A binder at this site on a bacterial DUF4258 domain-containing protein faces a mixed chemical problem: a strand edge with backbone groups open to hydrogen bonding lies beside a hydrophobic helical surface rimmed with charges.

Target sequence: MRCREVKFSGHALRRMFERRISVDDVLAVVASGEVITEYPEDAPFPSYLILGFVRSLPIHVVVAKDKLSETCLTITAYPPDPAQWNVDFKTRRTP

Starting 64-residue minibinder: MSERERRRERIRRVLERLLEEHKKNGPDPVVVTAMRMGVPVTLIFVPKESEIEEFADILVDLLQ

Predicted starting complex, target first:
């Protein structure tokens, strides 16, 4: 996904810090990861769930993108929980 | 005291000053910009006393 700039809120940064996910980790996932889910009805901008791997570990990043400016806002970032995600990290487990 | 620790302490003092300003003048967001991996990055947050040390850690690593 192409972003001309990436923004982070304090809430997102605190959660990333707790999860040991750096700003650089998020940038790498956004630039080279695979969009596995789209949320086109999200406001004010559509958002995307992106799967990438950093240091061989899976990372999910949710990004809202203003397509006109190509500004990306990091909503959240986390390692996918294997209790909730199949081994491909792309499909949710059913209970 | 290491160079990183000196930079962190300077950042910490700035964050504390901003917290005091926000107590007096209302909570305006702090905006920090940096270039990381060739991409402009913007951090937007309102300082909170309970988060000063965490944000000092985040910012010292981001701005190195």
């Amino acid at each position: 996904m192409r972003c001309r700039e990436v923004k982070f809120s304090g809430h997102a940064l605190r959660r990333m810090f707790e999860r040991r996910i750096s700003v650089d980790d998020v940038l790498a996932v956004v630039a080279s990861g695979e969009v596995i889910t789209e949320y086109p009805e999200d406001a004010p901008f559509p958002s995307y769930l992106i799967l990438g791997f950093v240091r061989s570990l899976p990372i999910h990043v949710v990004v809202a993108k203003d397509k006109l400016s190509e500004t990306c806002l990091t909503i959240t970032a986390y390692p996918p929980d294997p209790a909730q995600w199949n081994v491909d990290f792309k499909t949710r487990r059913t209970p | 005291m290491s160079e990183r620790e000196r930079r962190r302490e300077r950042i910490r003092r700035v964050l504390e000053r901003l917290l005091e300003e926000h107590k007096k003048n209302g909570p305006d967001p702090v905006v920090v910009t940096a270039m990381r991996m060739g991409v402009p990055v913007t951090l937007i947050f309102v300082p909170k006393e309970s988060e000063i040390e965490e944000f000092a850690d985040i910012l010292v690593d981001l701005l190195q």

The binder's second strand pairs with the target backbone at V6, F8 and G10, while its second helix lies across target L13, F17 and V23. All structures and binding effects here come from computation, not experiment. Each candidate is built on the best design so far and ranked against it, and only improvements carry forward.

## Candidate 1: position 43

The replacement is L to W at position 43, where the second-strand leucine rests against target L13. The variant is predicted to perform far worse than the starting design. No reliable bound arrangement emerges, possibly because the indole ring is too bulky.

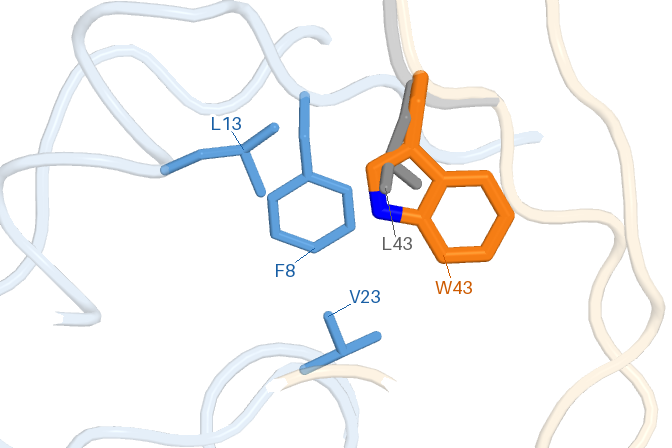
L to W at position 43, with the old side chain gray, the new one orange, and target F8, L13 and V23 blue. Only one of the repeated predictions is pictured each time, with dashes for its possible hydrogen bonds; the description keeps to bonds found in a majority of the models.

## Candidate 2: position 41

V to M at position 41 changes a strand residue touching target F8, V23 and L27. Introducing methionine is expected to lower binding. It keeps F8 and V23 but loses L27, and binder P40 loses its packing against target E5. Compact, branched valine probably fits this surface better.

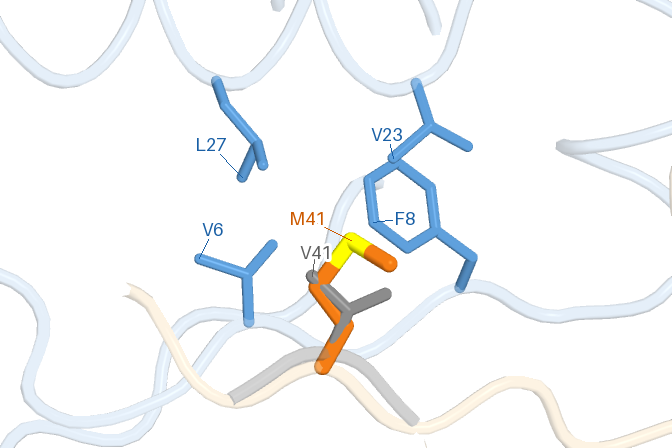
V to M at position 41, near target V6, F8, V23 and L27.

## Candidate 3: position 62

L to V at position 62 shortens a second-helix side chain that meets target V23. In the model, this seems to help binding. Valine still reaches V23, and binder V39 gains contact with target L27, so the smaller residue may let the surfaces settle together. V62 carries forward.

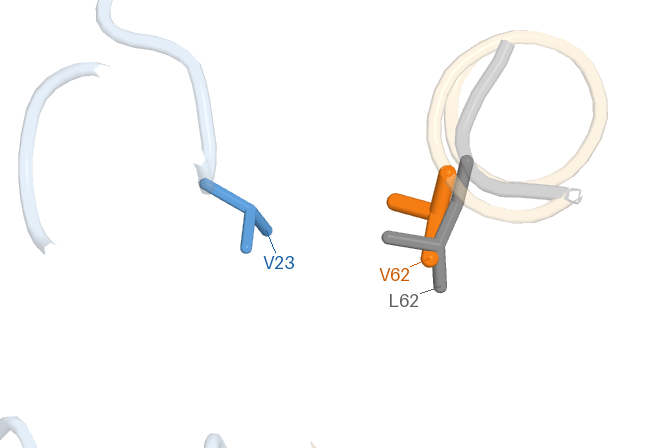
L to V at position 62, beside target V23.

## Candidate 4: position 44

I to V at position 44 alters a strand residue whose backbone hydrogen-bonds to target F8 and G10. The replacement leaves predicted affinity about the same. Those bonds persist, suggesting that isoleucine's extra carbon adds little. The binder keeps I44.

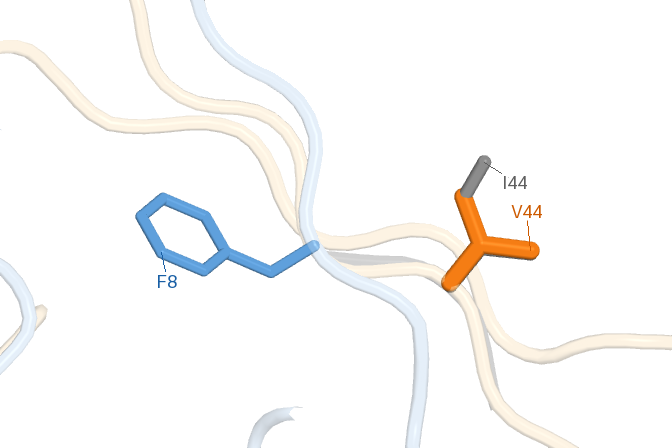
I to V at position 44, beside target F8.

## Candidate 5: positions 41, 51 and 57

This candidate combines V to Y at position 41, E to S at position 51 and D to I at position 57. The valine touches target F8, V23 and L27; on the second helix, the glutamate forms a salt bridge with target R14 and the aspartate meets target F17. Predicted call: greatly reduces binding. The complex cannot be modelled with confidence. Crowding by tyrosine and loss of the salt bridge are plausible causes, but cannot be separated.

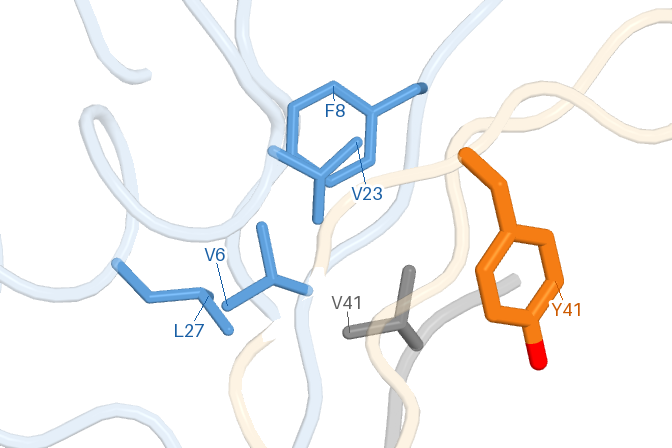
V to Y at position 41, overlaid on the earlier design's pose, with target V6, F8, V23 and L27.

## Candidate 6: position 58

I to V at position 58 trims a second-helix residue lying against target L13 and F17. Computed performance is on par with the best design so far. Valine only grazes both. Binder V39 loses target L27, while binder E54 loses both a salt bridge to target R14 and its proximity to target E18. Lost attraction and relieved repulsion may offset each other. I58 stays.

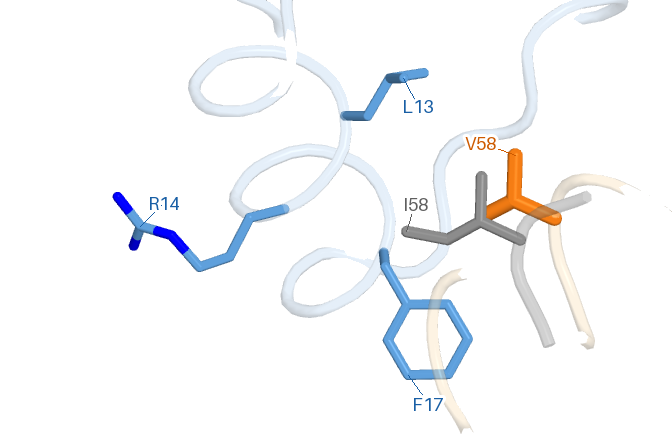
I to V at position 58, near target L13, R14 and F17.

## Candidate 7: position 54

Next is E to M at position 54, in the second helix. The glutamate pairs with target R14 and touches F17, close to the target's negative E18. Introducing methionine is predicted to raise binding. It lies against R14 and F17, probably supplying nonpolar packing without charge repulsion. The gain comes even though binder V39 loses target L27 and binder F55 loses target G10 and R14. M54 carries forward.

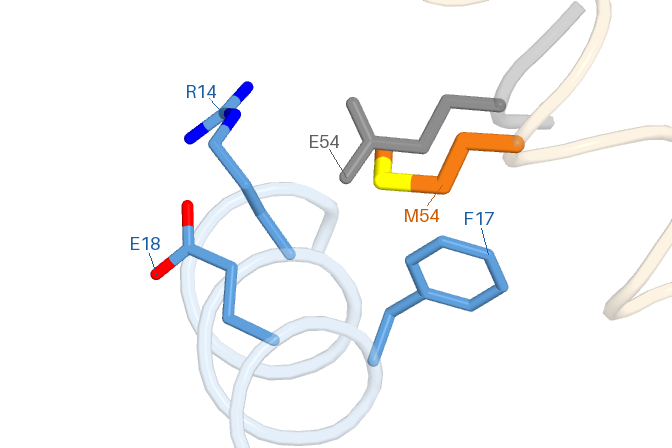
E to M at position 54, with target R14, F17 and E18.

## Candidate 8: position 39

V to A at position 39 shrinks a strand residue that only brushes target C3, E5, V6 and L27. The modelled change seems binding-neutral. Alanine makes no lasting contact, suggesting those light touches contribute little. V39 stays.

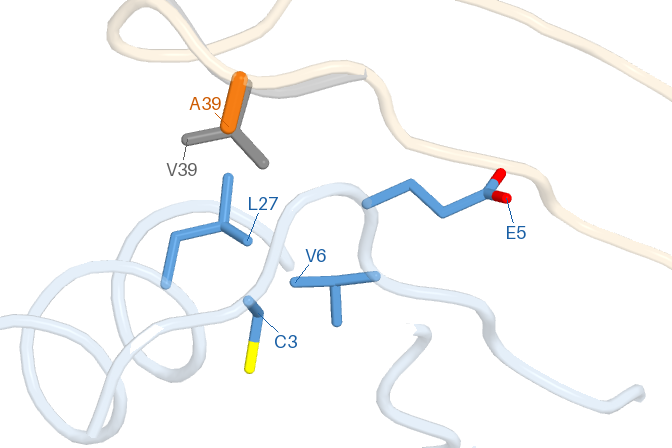
V to A at position 39, near target C3, E5, V6 and L27.

## Candidate 9: position 58

I to E at position 58 puts a charge where isoleucine meets target L13 and F17. The replacement compromises predicted affinity. Glutamate reaches the same residues, so the likely cost is stripping water from a carboxylate against a nonpolar surface.

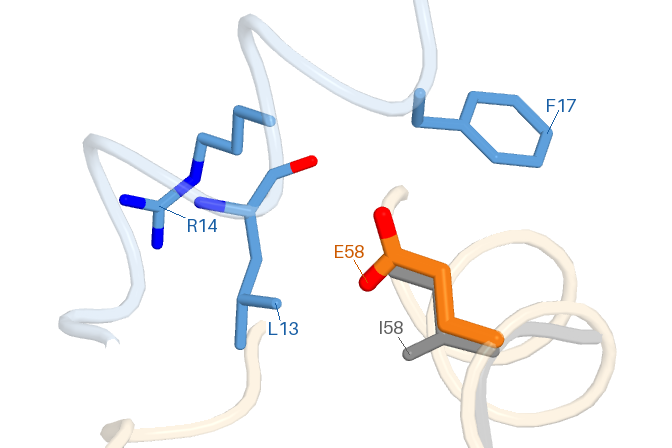
I to E at position 58, with target L13, R14 and F17.

## Candidate 10: positions 18, 19 and 40

L to I at position 18 and L to V at position 19 accompany P to H at position 40. Neither first-helix leucine has a stable target contact; the strand proline touches target E5 and pairs with the backbone of V6. Predicted call: enhances binding.

Histidine keeps these contacts and adds a backbone hydrogen bond to target R4, while binder I18 and V19 remain off the interface. Binder R36 gains packing against target L27, and binder V39 against target E5 and V6. A backbone NH, which proline lacks, may extend the strand pairing, though no replacement is tested alone. All three carry forward.

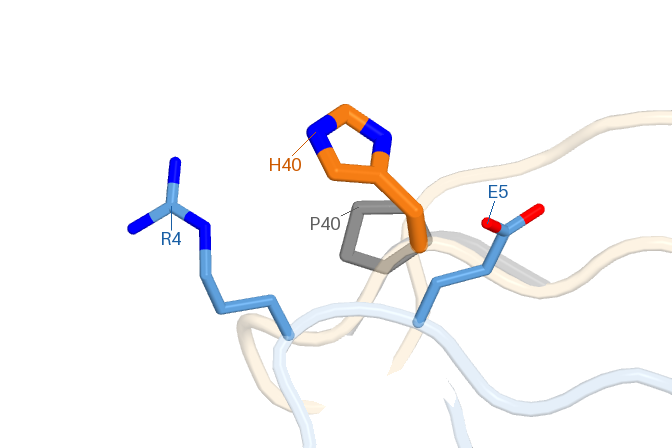
P to H at position 40, beside target R4 and E5.

## Candidate 11: position 42

T to N at position 42 changes a strand residue that hydrogen-bonds to target E5 and pairs with the backbone of V6 and F8. The variant is predicted to match the best design so far. Asparagine trades the E5 bond for packing against target K7 and preserves the backbone pairing, which probably matters more. T42 stays.

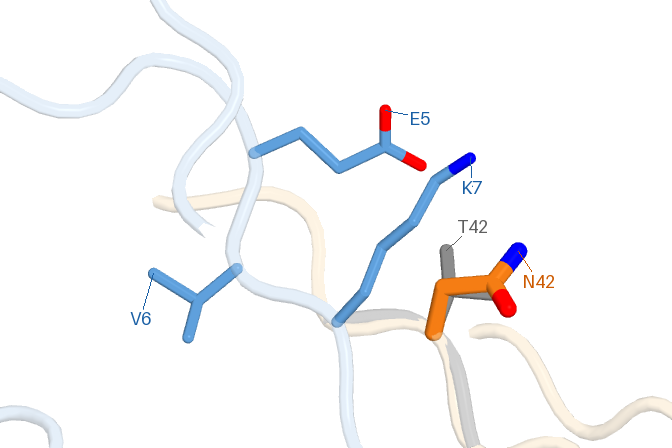
T to N at position 42, near target E5, V6 and K7.

## Candidate 12: positions 39, 51 and 54

The replacements are V to Y at position 39, E to Y at position 51 and M to R at position 54. Beforehand, valine touches target E5 and V6, glutamate pairs with target R14, and methionine covers R14 and F17. Introducing the set is expected to lower binding sharply.

Binder Y39 reaches target C3, V6, L27 and A31, hydrogen-bonding to the A31 backbone. Binder Y51 touches target R14 without a salt bridge, and binder R54 meets target F17 and pairs with E18. Target R14 gains packing from binder F55 but loses its hydrogen bond to the backbone of binder V46. Disruption around R14 may outweigh the added contacts, but no single replacement can be blamed.

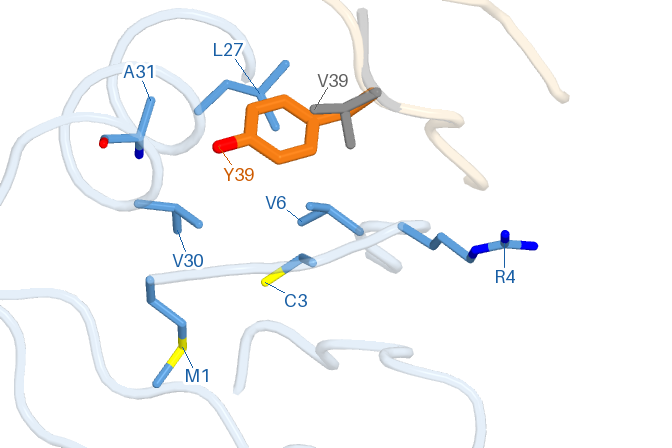
V to Y at position 39, with target residues including C3, V6, L27 and A31.

## Candidate 13: position 54

M to S at position 54 shortens the side chain spanning target R14 and F17. By computation, this seems to hurt binding. Serine retains only F17, and although binder F55 picks up R14, this apparently cannot replace methionine's long nonpolar surface.

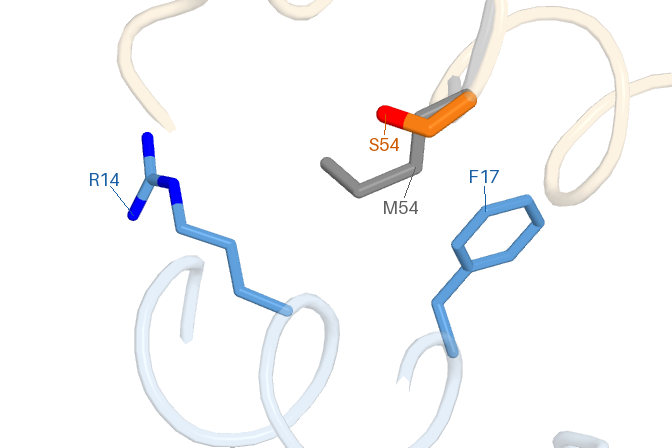
M to S at position 54, beside target R14 and F17.

## Candidate 14: positions 21, 33 and 40

E to A at position 21 and T to S at position 33, in the first helix and first strand, join H to K at position 40. Only the histidine steadily engages the target, at R4, E5 and V6. Together they spare predicted affinity. Lysine keeps those contacts and adds a salt bridge to E5, binder V41 gains target V23, and the other replacements stay off the interface. The salt bridge may be worth little in water. None is kept.

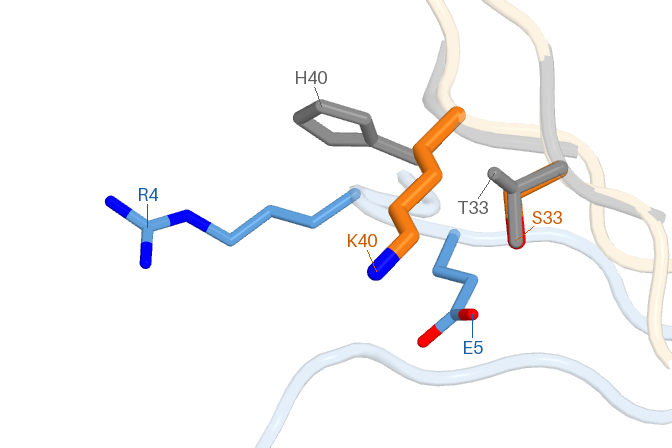
H to K at position 40 and T to S at position 33, with target R4 and E5.

## Candidate 15: position 58

I to V at position 58 returns, now alongside binder M54, with isoleucine still against target L13 and F17. Predicted call: does essentially nothing to binding. Valine again only skims both, suggesting that nonpolar character matters more here than reach. I58 stays.

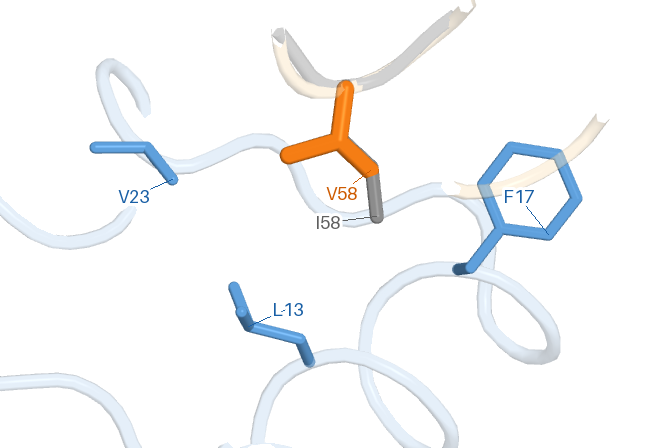
I to V at position 58, near target L13, F17 and V23.

## Candidate 16: position 55

F to W at position 55 enlarges a second-helix ring touching target L13. Modelled performance is level with the best design so far. Tryptophan reaches target G10, L13 and R14, but binder I58 loses L13, so packing may simply be redistributed. F55 stays.

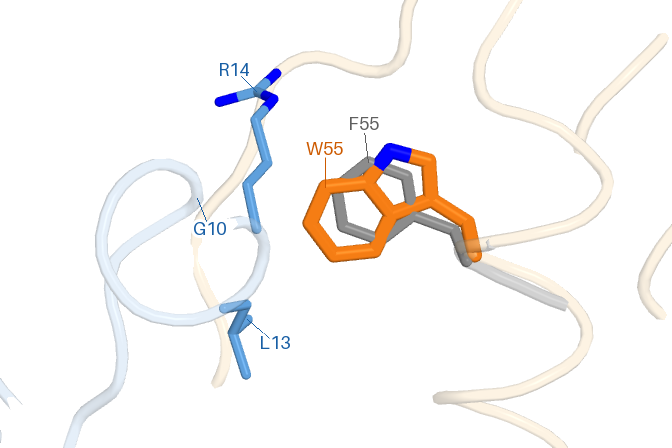
F to W at position 55, with target G10, L13 and R14.

## Candidate 17: position 43

L to W at position 43 is repeated, with leucine now contacting target F8 and L13. Introducing tryptophan is predicted to lower binding greatly. It touches target L13 and V23 but loses F8, while binder R36 loses target L27 and binder V62 loses V23. The large ring probably wedges the surfaces apart.

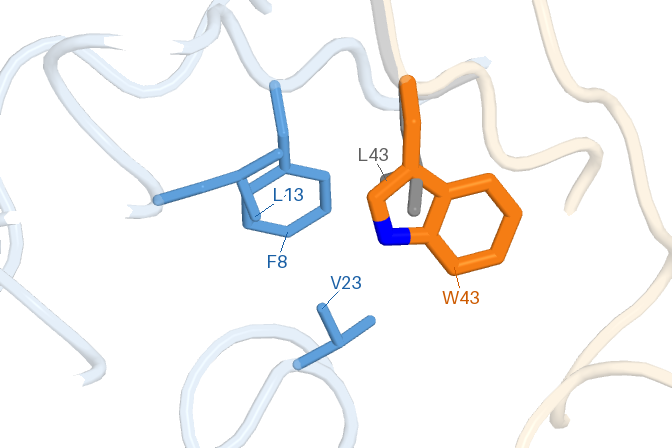
L to W at position 43, near target F8, L13 and V23.

## Candidate 18: position 40

H to N at position 40 changes the residue that pairs with the target backbone at R4 and V6 and rests against E5. Computed affinity is about unchanged. Asparagine preserves all these contacts, consistent with a mainly backbone role. H40 stays.

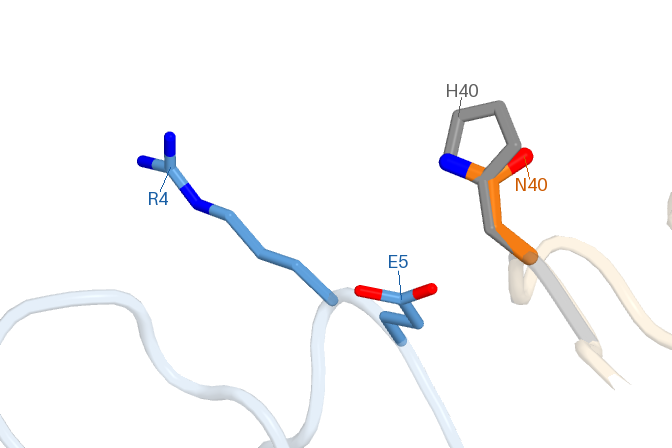
H to N at position 40, beside target R4 and E5.

## The resulting design

Candidate 10 is the best overall, with far better predicted binding than the start. It carries L to I at position 18, L to V at position 19, P to H at position 40, E to M at position 54 and L to V at position 62.

Final sequence: MSERERRRERIRRVLERIVEEHKKNGPDPVVVTAMRMGVHVTLIFVPKESEIEMFADILVDVLQ

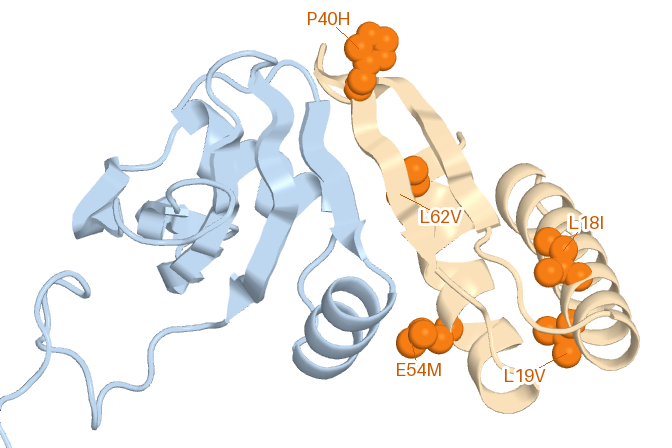
The final complex, with the target pale blue, the binder pale orange and side chains that differ from the start as orange spheres.

## What this target wants

The predictions favor a binder strand whose positions 40, 42 and 44 pair with the target backbone from R4 to G10. Their side chains have some freedom: histidine, lysine or asparagine at 40, threonine or asparagine at 42, and isoleucine or valine at 44. Between them, valine at 41 and leucine at 43 suit the target's F8, L13 and L27. Nearby, binder R36 and M37 meet target D24 and L27, though neither is varied.

On the binder helix, the predictions favor methionine at 54 across target R14 and F17, nonpolar isoleucine or valine at 58, and compact valine at 62. Either phenylalanine or tryptophan serves at 55. Binder E51 retains a salt bridge with target R14, whose separate value is untested. The models argue against larger side chains at 41 and 43, glutamate at 54 or 58, and serine at 54.